# Minibinder design against a Knr4/Smi1-like protein

The target is a Knr4/Smi1-like domain-containing protein from Bacillota.

Target sequence: MSLETYHQAKQTILNNKEKGFFVGPRPIELITLAEEKLGLKFTGSYLDFLKSFGAGNFGAQEIFGIINGDFENSSVPDAIWYTLTERKEIDLPHNLLVIYDTGSDEFYCLDFSQQDEHNEPPVVSFVPGIDNDKQQYEIIAKDFGDFLLNLVNQEI

Starting binder: MKRYDGMSLEELIEELEGVENLNEMRRLVRQILIVKGVDKRKAKLASIKLGWEYAEKGIKDRDEALKLAIEKIDEVVKELQ

Modelled complex:
């Protein structure tokens, strides 16, 4: 089900290439370096996103991923850089990977502490203006596939 | 990462004039547009297009980038009116 919705989102991007700007497929070696740096294991839909698109935008929807191996001297839409920066500045929990900035009072993360039976983490919200012990971690989407499909559908 | 939510227009302009990082510059452009009444989706798109423009033109100088950022703000605000 989640893999099916991810494939729908992927096809939507591929069928509307004029709306997208992505850095392109990331080699497995670079993905492995990112996993080691963060202490996370990328699987399922998000792994395929990194292997297929890397990071970038579809219309006004900017999805964070992997740019290059200089994770400390990077910027948006580098998910690794963003996550490491928030770990340092606001003590972001290490089970979270930041994949989307709403541009307002929250950003959205994959939560690797709640992976489903297919190793698909949900997308949760984090509000940097609130103490970590008061975070609700509201579920924004049950997984990356549902999240991405919702985003790309807003742009067609 | 610096949060710009809640900053006044005057504060955001001051931040824009002082920022060195071009990607932070485009985030400030987005926020300034929002405070000026531009729809969030349109402001996000303007920020993305500014970043693409920096890359296409090979902009590396901060002052050149600022000039383009100001031009983008003016362009989008005029379209609103």
């Amino acid at each position: 089900m989640s893999l099916e919705t991810y494939h729908q989102a992927k096809q939507t991007i591929l069928n509307n290439k004029e709306k997208g700007f992505f850095v392109g497929p990331r080699p497995i070696e670079l993905i492995t370096l990112a996993e080691e740096k963060l202490g996370l294991k990328f699987t399922g839909s998000y792994l395929d996103f990194l292997k297929s698109f890397g990071a970038g935008n579809f219309g006004a929807q900017e999805i964070f991923g992997i740019i290059n191996g200089d994770f400390e001297n990077s910027s948006v839409p580098d998910a690794i850089w963003y996550t490491l920066t928030e770990r340092k500045e606001i003590d972001l929990p290490h089970n979270l990977l930041v994949i989307y900035d709403t541009g307002s009072d929250e950003f959205y993360c994959l939560d690797f502490s709640q992976q489903d039976e297919h190793n698909e983490p949900p997308v949760v919200s984090f509000v940097p203006g609130i103490d970590n012990d008061k975070q609700q971690y509201e579920i924004i989407a049950k997984d990356f596939g549902d999240f991405l499909l919702n985003l790309v559908n807003q742009e067609i | 990462m610096k949060r710009y939510d809640g900053m006044s227009l005057e504060e955001l302009i001051e931040e824009l004039e002082g920022v060195e990082n071009l990607n932070e510059m485009r985030r400030l452009v987005r926020q300034i547009l929002i405070v000026k009444g531009v729809d969030k989706r349109k402001a996000k798109l303007a920020s993305i297009k500014l970043g693409w423009e920096y890359a296409e033109k090979g902009i590396k100088d901060r002052d050149e980038a600022l000039k383009l950022a100001i031009e983008k703000i003016d362009e989008v605000v005029k379209e609103l009116q």

All structures and changes in binding described here are computational predictions, not measurements.

## The N-terminal loop and helix 2

The first mutant, D5S in the binder's N-terminal loop, is predicted to bind better than the starting design. Asp5 rests against target Ser104 and hydrogen-bonds to the backbone of target Asp105. Serine also hydrogen-bonds to Asp105, and probably benefits from bringing no negative charge to this acidic neighbor. The mutant becomes the current lead.

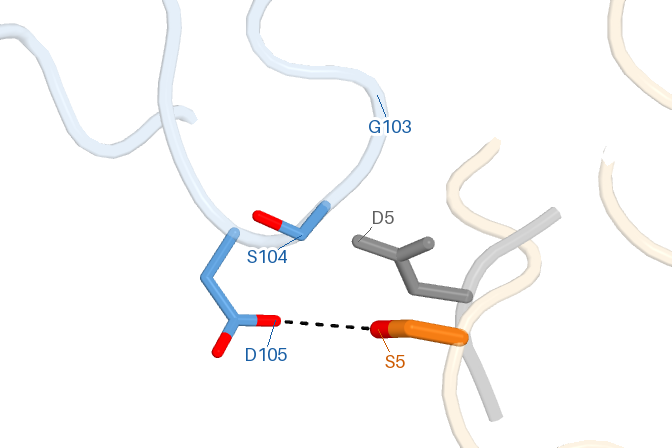
D5S beside target Gly103, Ser104 and Asp105, with the old side chain gray, the new one orange and target residues blue. Each close-up shows one of several predicted models, with close polar atoms joined by dashes; the description keeps to bonds found in a majority of the models.

E24A, in helix 2, also improves predicted binding and is kept. Neither side chain touches the target consistently. Elsewhere, binder Arg3 gains contact with target Phe107, while binder Arg27 loses its salt bridge to target Asp101. Shedding negative charge may suit an acidic target, but the contacts offer no clear explanation.

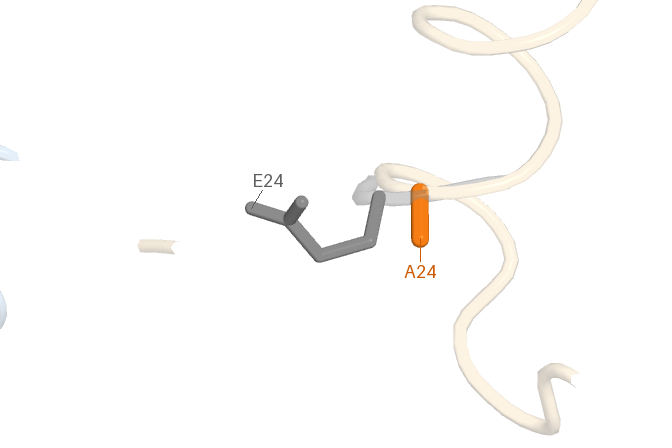
E24A, with no target residue near enough to draw.

With R3S in the loop, predicted binding is worse, so Arg3 stays. In the current lead, this arginine forms a salt bridge with target Glu86 and lies against Phe107 and Pro128. Serine trades these for a hydrogen bond to target Asp105, and binder Met1 loses touch with target Tyr82 and Thr85. A long, positive side chain may help hold the whole terminus in place.

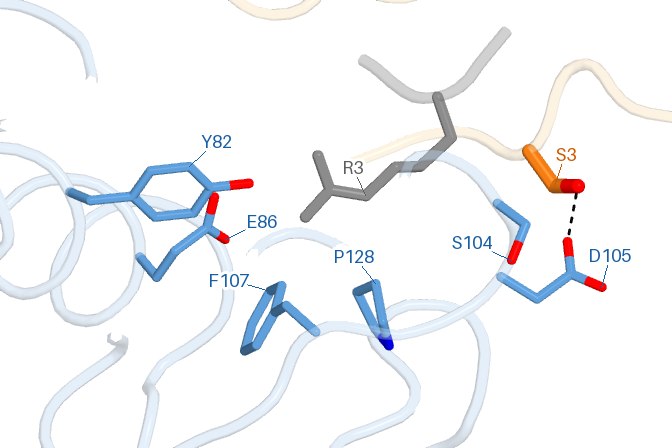
R3S among target Tyr82, Glu86, Asp105, Phe107 and Pro128.

The loop mutation S8T leaves predicted binding about the same and is not adopted. Neither residue has a lasting target contact, so the added methyl group presumably has little to act on. Binder Arg3 loses its contacts with target Glu86 and Phe107 at no evident cost.

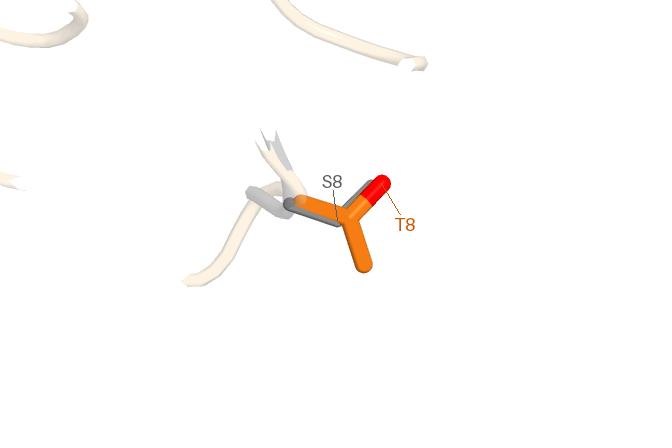
S8T, with no target residue close enough to appear.

R30N, in helix 2, is predicted to bind worse and is set aside. Arg30 pairs with the carboxylate of target Asp101 and lies over Gly103, whereas asparagine only grazes Gly103. The short, neutral amide probably lacks the reach and charge this site favors. Binder Met1 also loses contact with target Trp81, Tyr82 and Thr85.

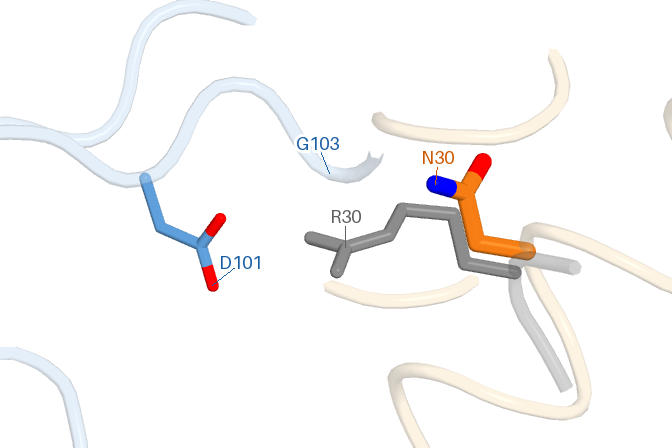
R30N next to target Asp101 and Gly103.

## Helix 3 and the N-terminus

K44R, in helix 3, gives better predicted binding and joins the current lead. Lysine's hydrogen bond to target Tyr100 gives way to one between arginine and the backbone of target Ala60. The broader guanidinium group may reach backbone oxygens more easily while preserving the positive charge.

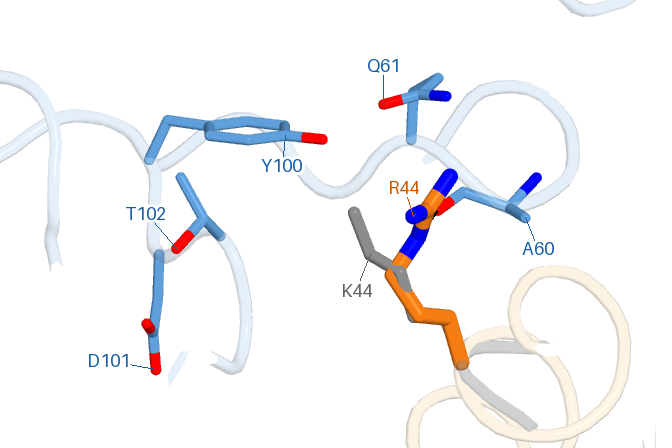
K44R with target Ala60, Gln61, Tyr100, Asp101 and Thr102.

Shortening the binder's first residue with M1A makes predicted binding worse, and Met1 is retained. Methionine nestles against target Trp81, Tyr82, Thr85 and Glu86, while its backbone hydrogen-bonds to Glu86 and Glu89. Alanine sits by target Phe107 and Pro128 instead. Since even the backbone bonds disappear, the long nonpolar side chain appears to be what seats the terminus on this target helix.

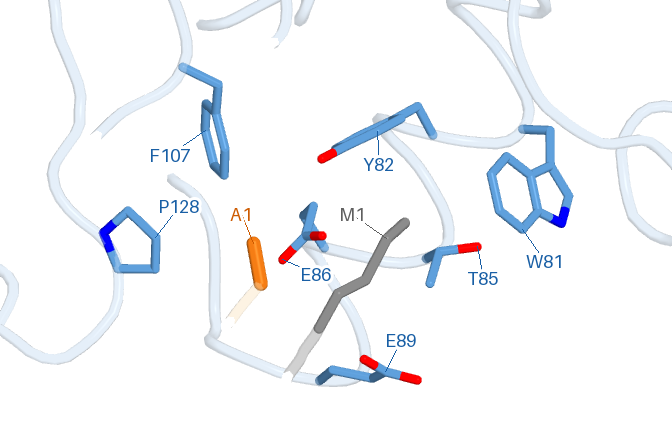
M1A with target Trp81, Tyr82, Thr85, Glu86, Glu89, Phe107 and Pro128.

The helix 3 mutant I48N is predicted to bind far worse and is dropped. Ile48 fits against target Asn57, Ala60 and Glu62. Asparagine still touches Glu62 and adds a hydrogen bond to the Ala60 backbone, but gives up the packing against Asn57 and Ala60. A polar bond seems a poor substitute for a close nonpolar fit here.

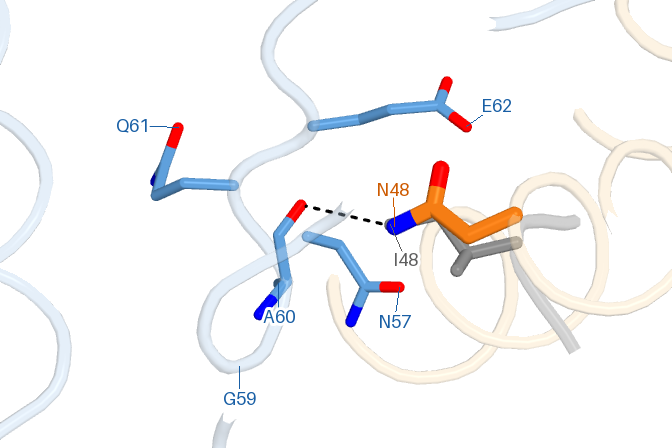
I48N facing target Asn57, Gly59, Ala60, Gln61 and Glu62.

One turn along the helix, W52F likewise makes predicted binding much worse, so Trp52 remains. Tryptophan covers target Phe21 and Val23 and hydrogen-bonds to Asn57, while phenylalanine reaches only Phe21. The smaller ring and the missing indole NH could both contribute.

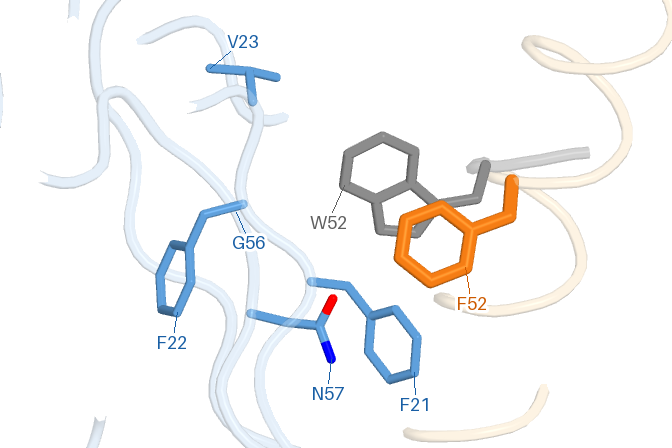
W52F beside target Phe21, Phe22, Val23, Gly56 and Asn57.

Back in the loop, R3M is predicted to bind worse than the current lead and is not kept. Here Arg3 forms a salt bridge with target Asp105 and touches Pro128. Methionine contacts both but cannot pair with the charge, and binder Met1 slips off target Trp81 and Thr85. Taken with R3S, this suggests that position 3 needs positive charge and that length alone is insufficient.

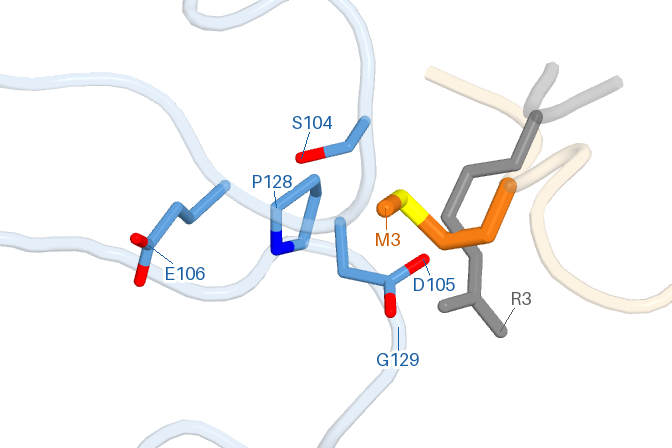
R3M near target Ser104, Asp105, Glu106, Pro128 and Gly129.

## The contact faces of helices 2 and 3

Predicted binding is worse with R30H in helix 2, leaving the current lead unchanged. Histidine loses arginine's salt bridge to target Asp101 and only brushes Thr102 and Gly103. Shorter than arginine and mostly uncharged at neutral pH, it probably falls short for the same reasons as asparagine.

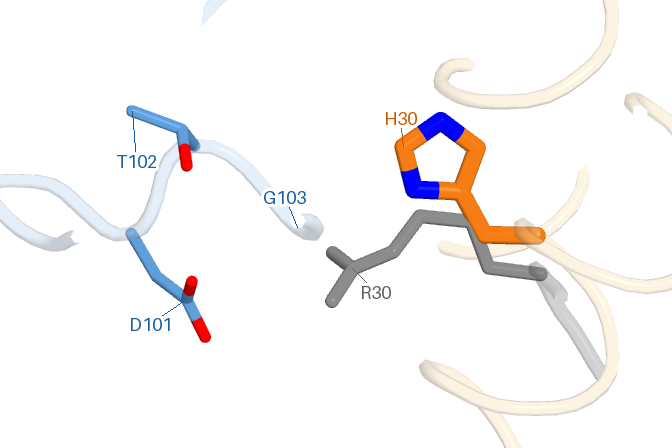
R30H alongside target Asp101, Thr102 and Gly103.

N23A, in the same helix, is predicted to bind better and is carried forward. Asn23 touches target Val76 and Trp81, whereas alanine touches only Trp81. Nearby, binder Arg27 gains a hydrogen bond to target Tyr82 and a salt bridge to Asp101. A small side chain may let the helix settle more comfortably. The salt bridge alone is an unlikely explanation, since it also appears in several rejected mutants.

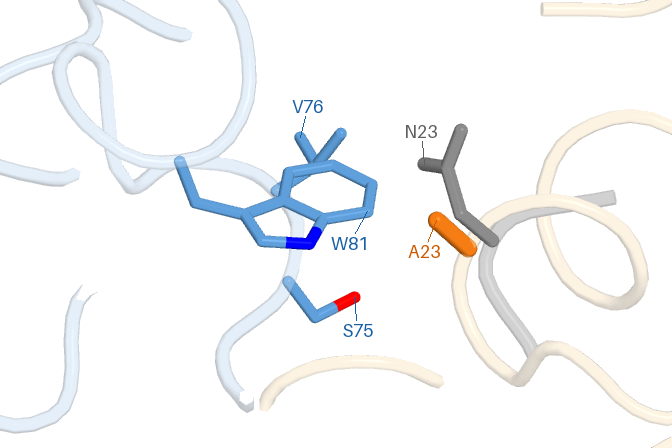
N23A against target Ser75, Val76 and Trp81.

W52M, in helix 3, is predicted to bind far worse than this new lead and is discarded. Trp52 now spans target Phe21, Phe22 and Val23 while hydrogen-bonding to Asn57. Methionine, like phenylalanine, retains only Phe21. Hydrophobic character apparently cannot replace the indole's combination of a broad surface and a hydrogen-bond donor.

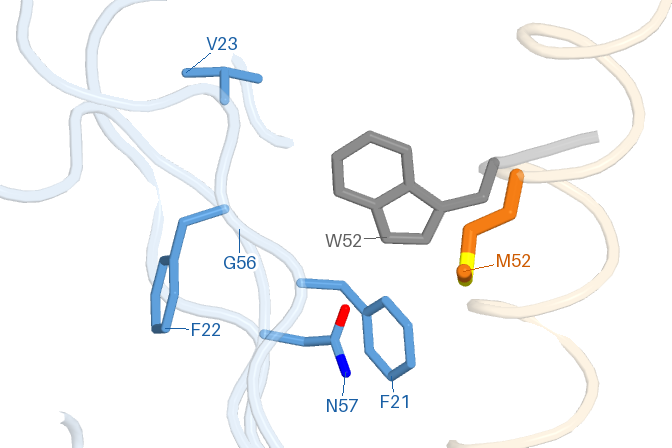
W52M with target Phe21, Phe22, Val23, Gly56 and Asn57.

Placing an aromatic ring on helix 2 with A23F worsens predicted binding, so Ala23 stays. Phenylalanine keeps the contact with target Trp81 and adds Val76, but binder Arg26 loses its hydrogen bond to the Val76 backbone. Binder Met1 also loses its bond to target Glu86, and binder Trp52 its contact with target Phe22. Bulk here may nudge the rest of the interface out of position.

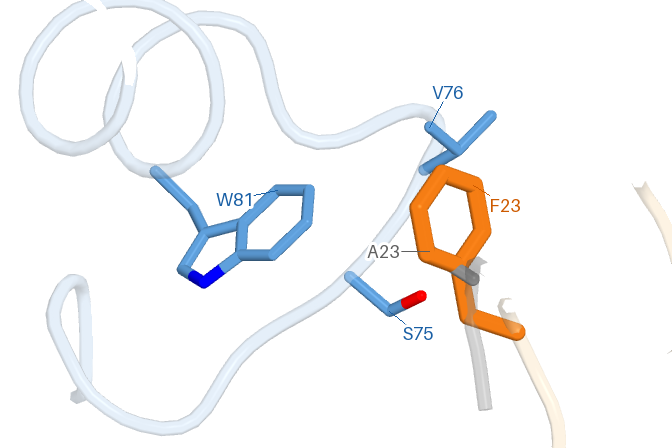
A23F beside target Ser75, Val76 and Trp81.

For I48M in helix 3, predicted binding is far worse, and Ile48 is retained. Methionine touches the same target residues as isoleucine, Asn57, Ala60 and Glu62, so the local contacts do not explain the drop. Elsewhere, binder Trp52 loses target Phe22, and binder Arg30 swaps a bond to the target Gly103 backbone for a salt bridge with Asp101. Together with I48N, this suggests that isoleucine's compact, branched shape matters.

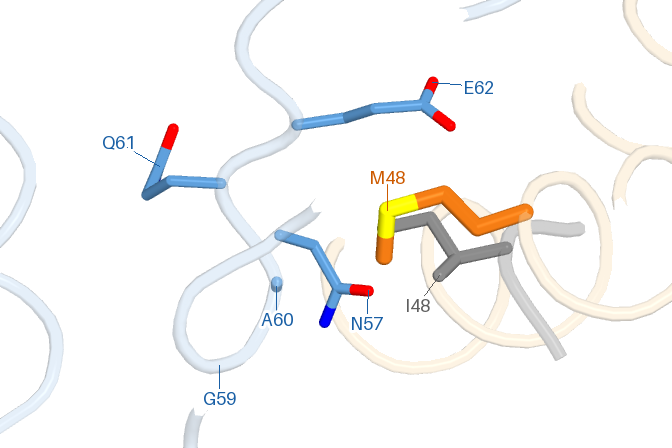
I48M among target Asn57, Gly59, Ala60, Gln61 and Glu62.

## Around target Trp81 and Val76

The N-terminal mutant M1K is predicted to bind much worse and is rejected. Methionine's contacts along the target helix from Trp81 to Glu89 vanish, and lysine lies by target Pro128 and Gly129 instead. Binder Arg3 also loses its links to target Asp101 and Ser104. Lysine has the length that alanine lacks, but its charged tip probably suits the aromatic patch poorly, despite the nearby glutamates.

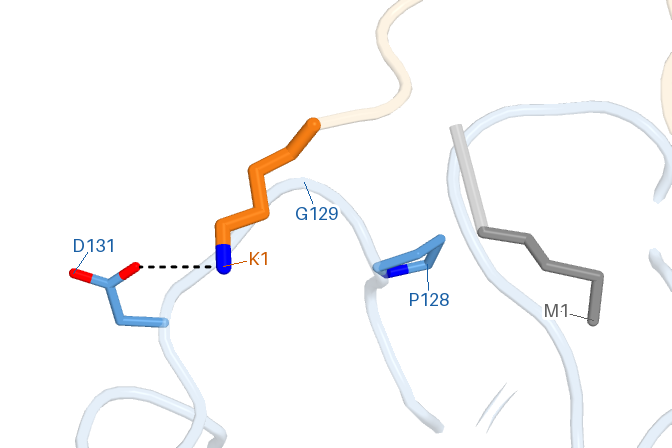
M1K near target Pro128, Gly129 and Asp131, with the old binder overlaid on the new pose.

R26H, in helix 2, gives worse predicted binding, so Arg26 stays. Arginine forms a salt bridge with target Glu62 and a hydrogen bond to the Val76 backbone, while histidine merely leans on Val76. The binder shifts on the target, its Met1 leaving target Trp81 and Thr85 and its Arg3 switching from target Asp101 to Asp105. Arg26 may therefore help set the binder's orientation.

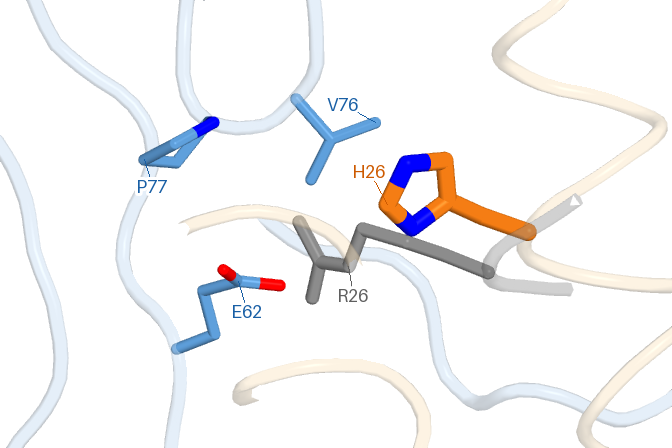
R26H with target Glu62, Val76 and Pro77.

## The whole interface

The best design combines D5S, E24A, K44R and N23A. It is predicted to bind far better than the starting design, and its interface is modelled with confidence.

Final binder: MKRYSGMSLEELIEELEGVENLAAMRRLVRQILIVKGVDKRKARLASIKLGWEYAEKGIKDRDEALKLAIEKIDEVVKELQ

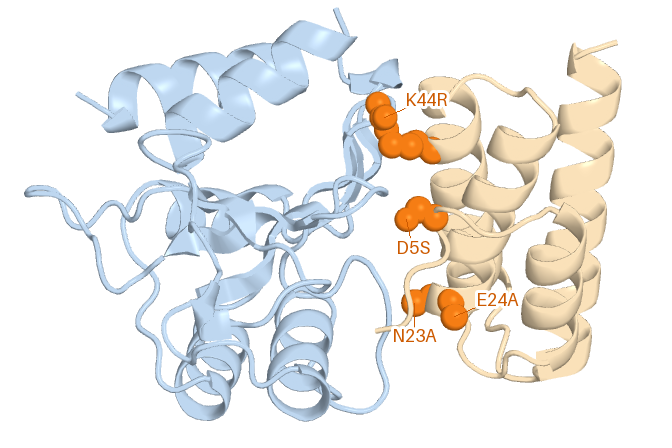
The final complex, with the target pale blue, the binder pale orange and the mutated side chains as orange spheres.

The predictions favor three nonpolar anchors on the binder: methionine at position 1 against target Trp81 and Tyr82, isoleucine at 48 against target Asn57, Ala60 and Glu62, and tryptophan at 52 across target Phe21 to Val23, with a hydrogen bond to Asn57. The largest predicted losses come from replacing these, even conservatively at 48 and 52.

Around the anchors, the predictions favor arginine at binder positions 3, 26 and 30, where it can reach target carboxylates such as Glu62 and Asp101 or nearby backbone atoms. Arginine is also preferred to lysine at 44, although it holds no persistent contact in the final complex. Small, neutral residues do well elsewhere on the binder: serine at 5 and alanine at 23 and 24.

By the same predictions, a binder should avoid acidic residues at 5 and 24, bulk at 23, and neutral replacements for the arginines at 3, 26 and 30. An extra local contact appears to be worth little if it disturbs the fit of the anchors.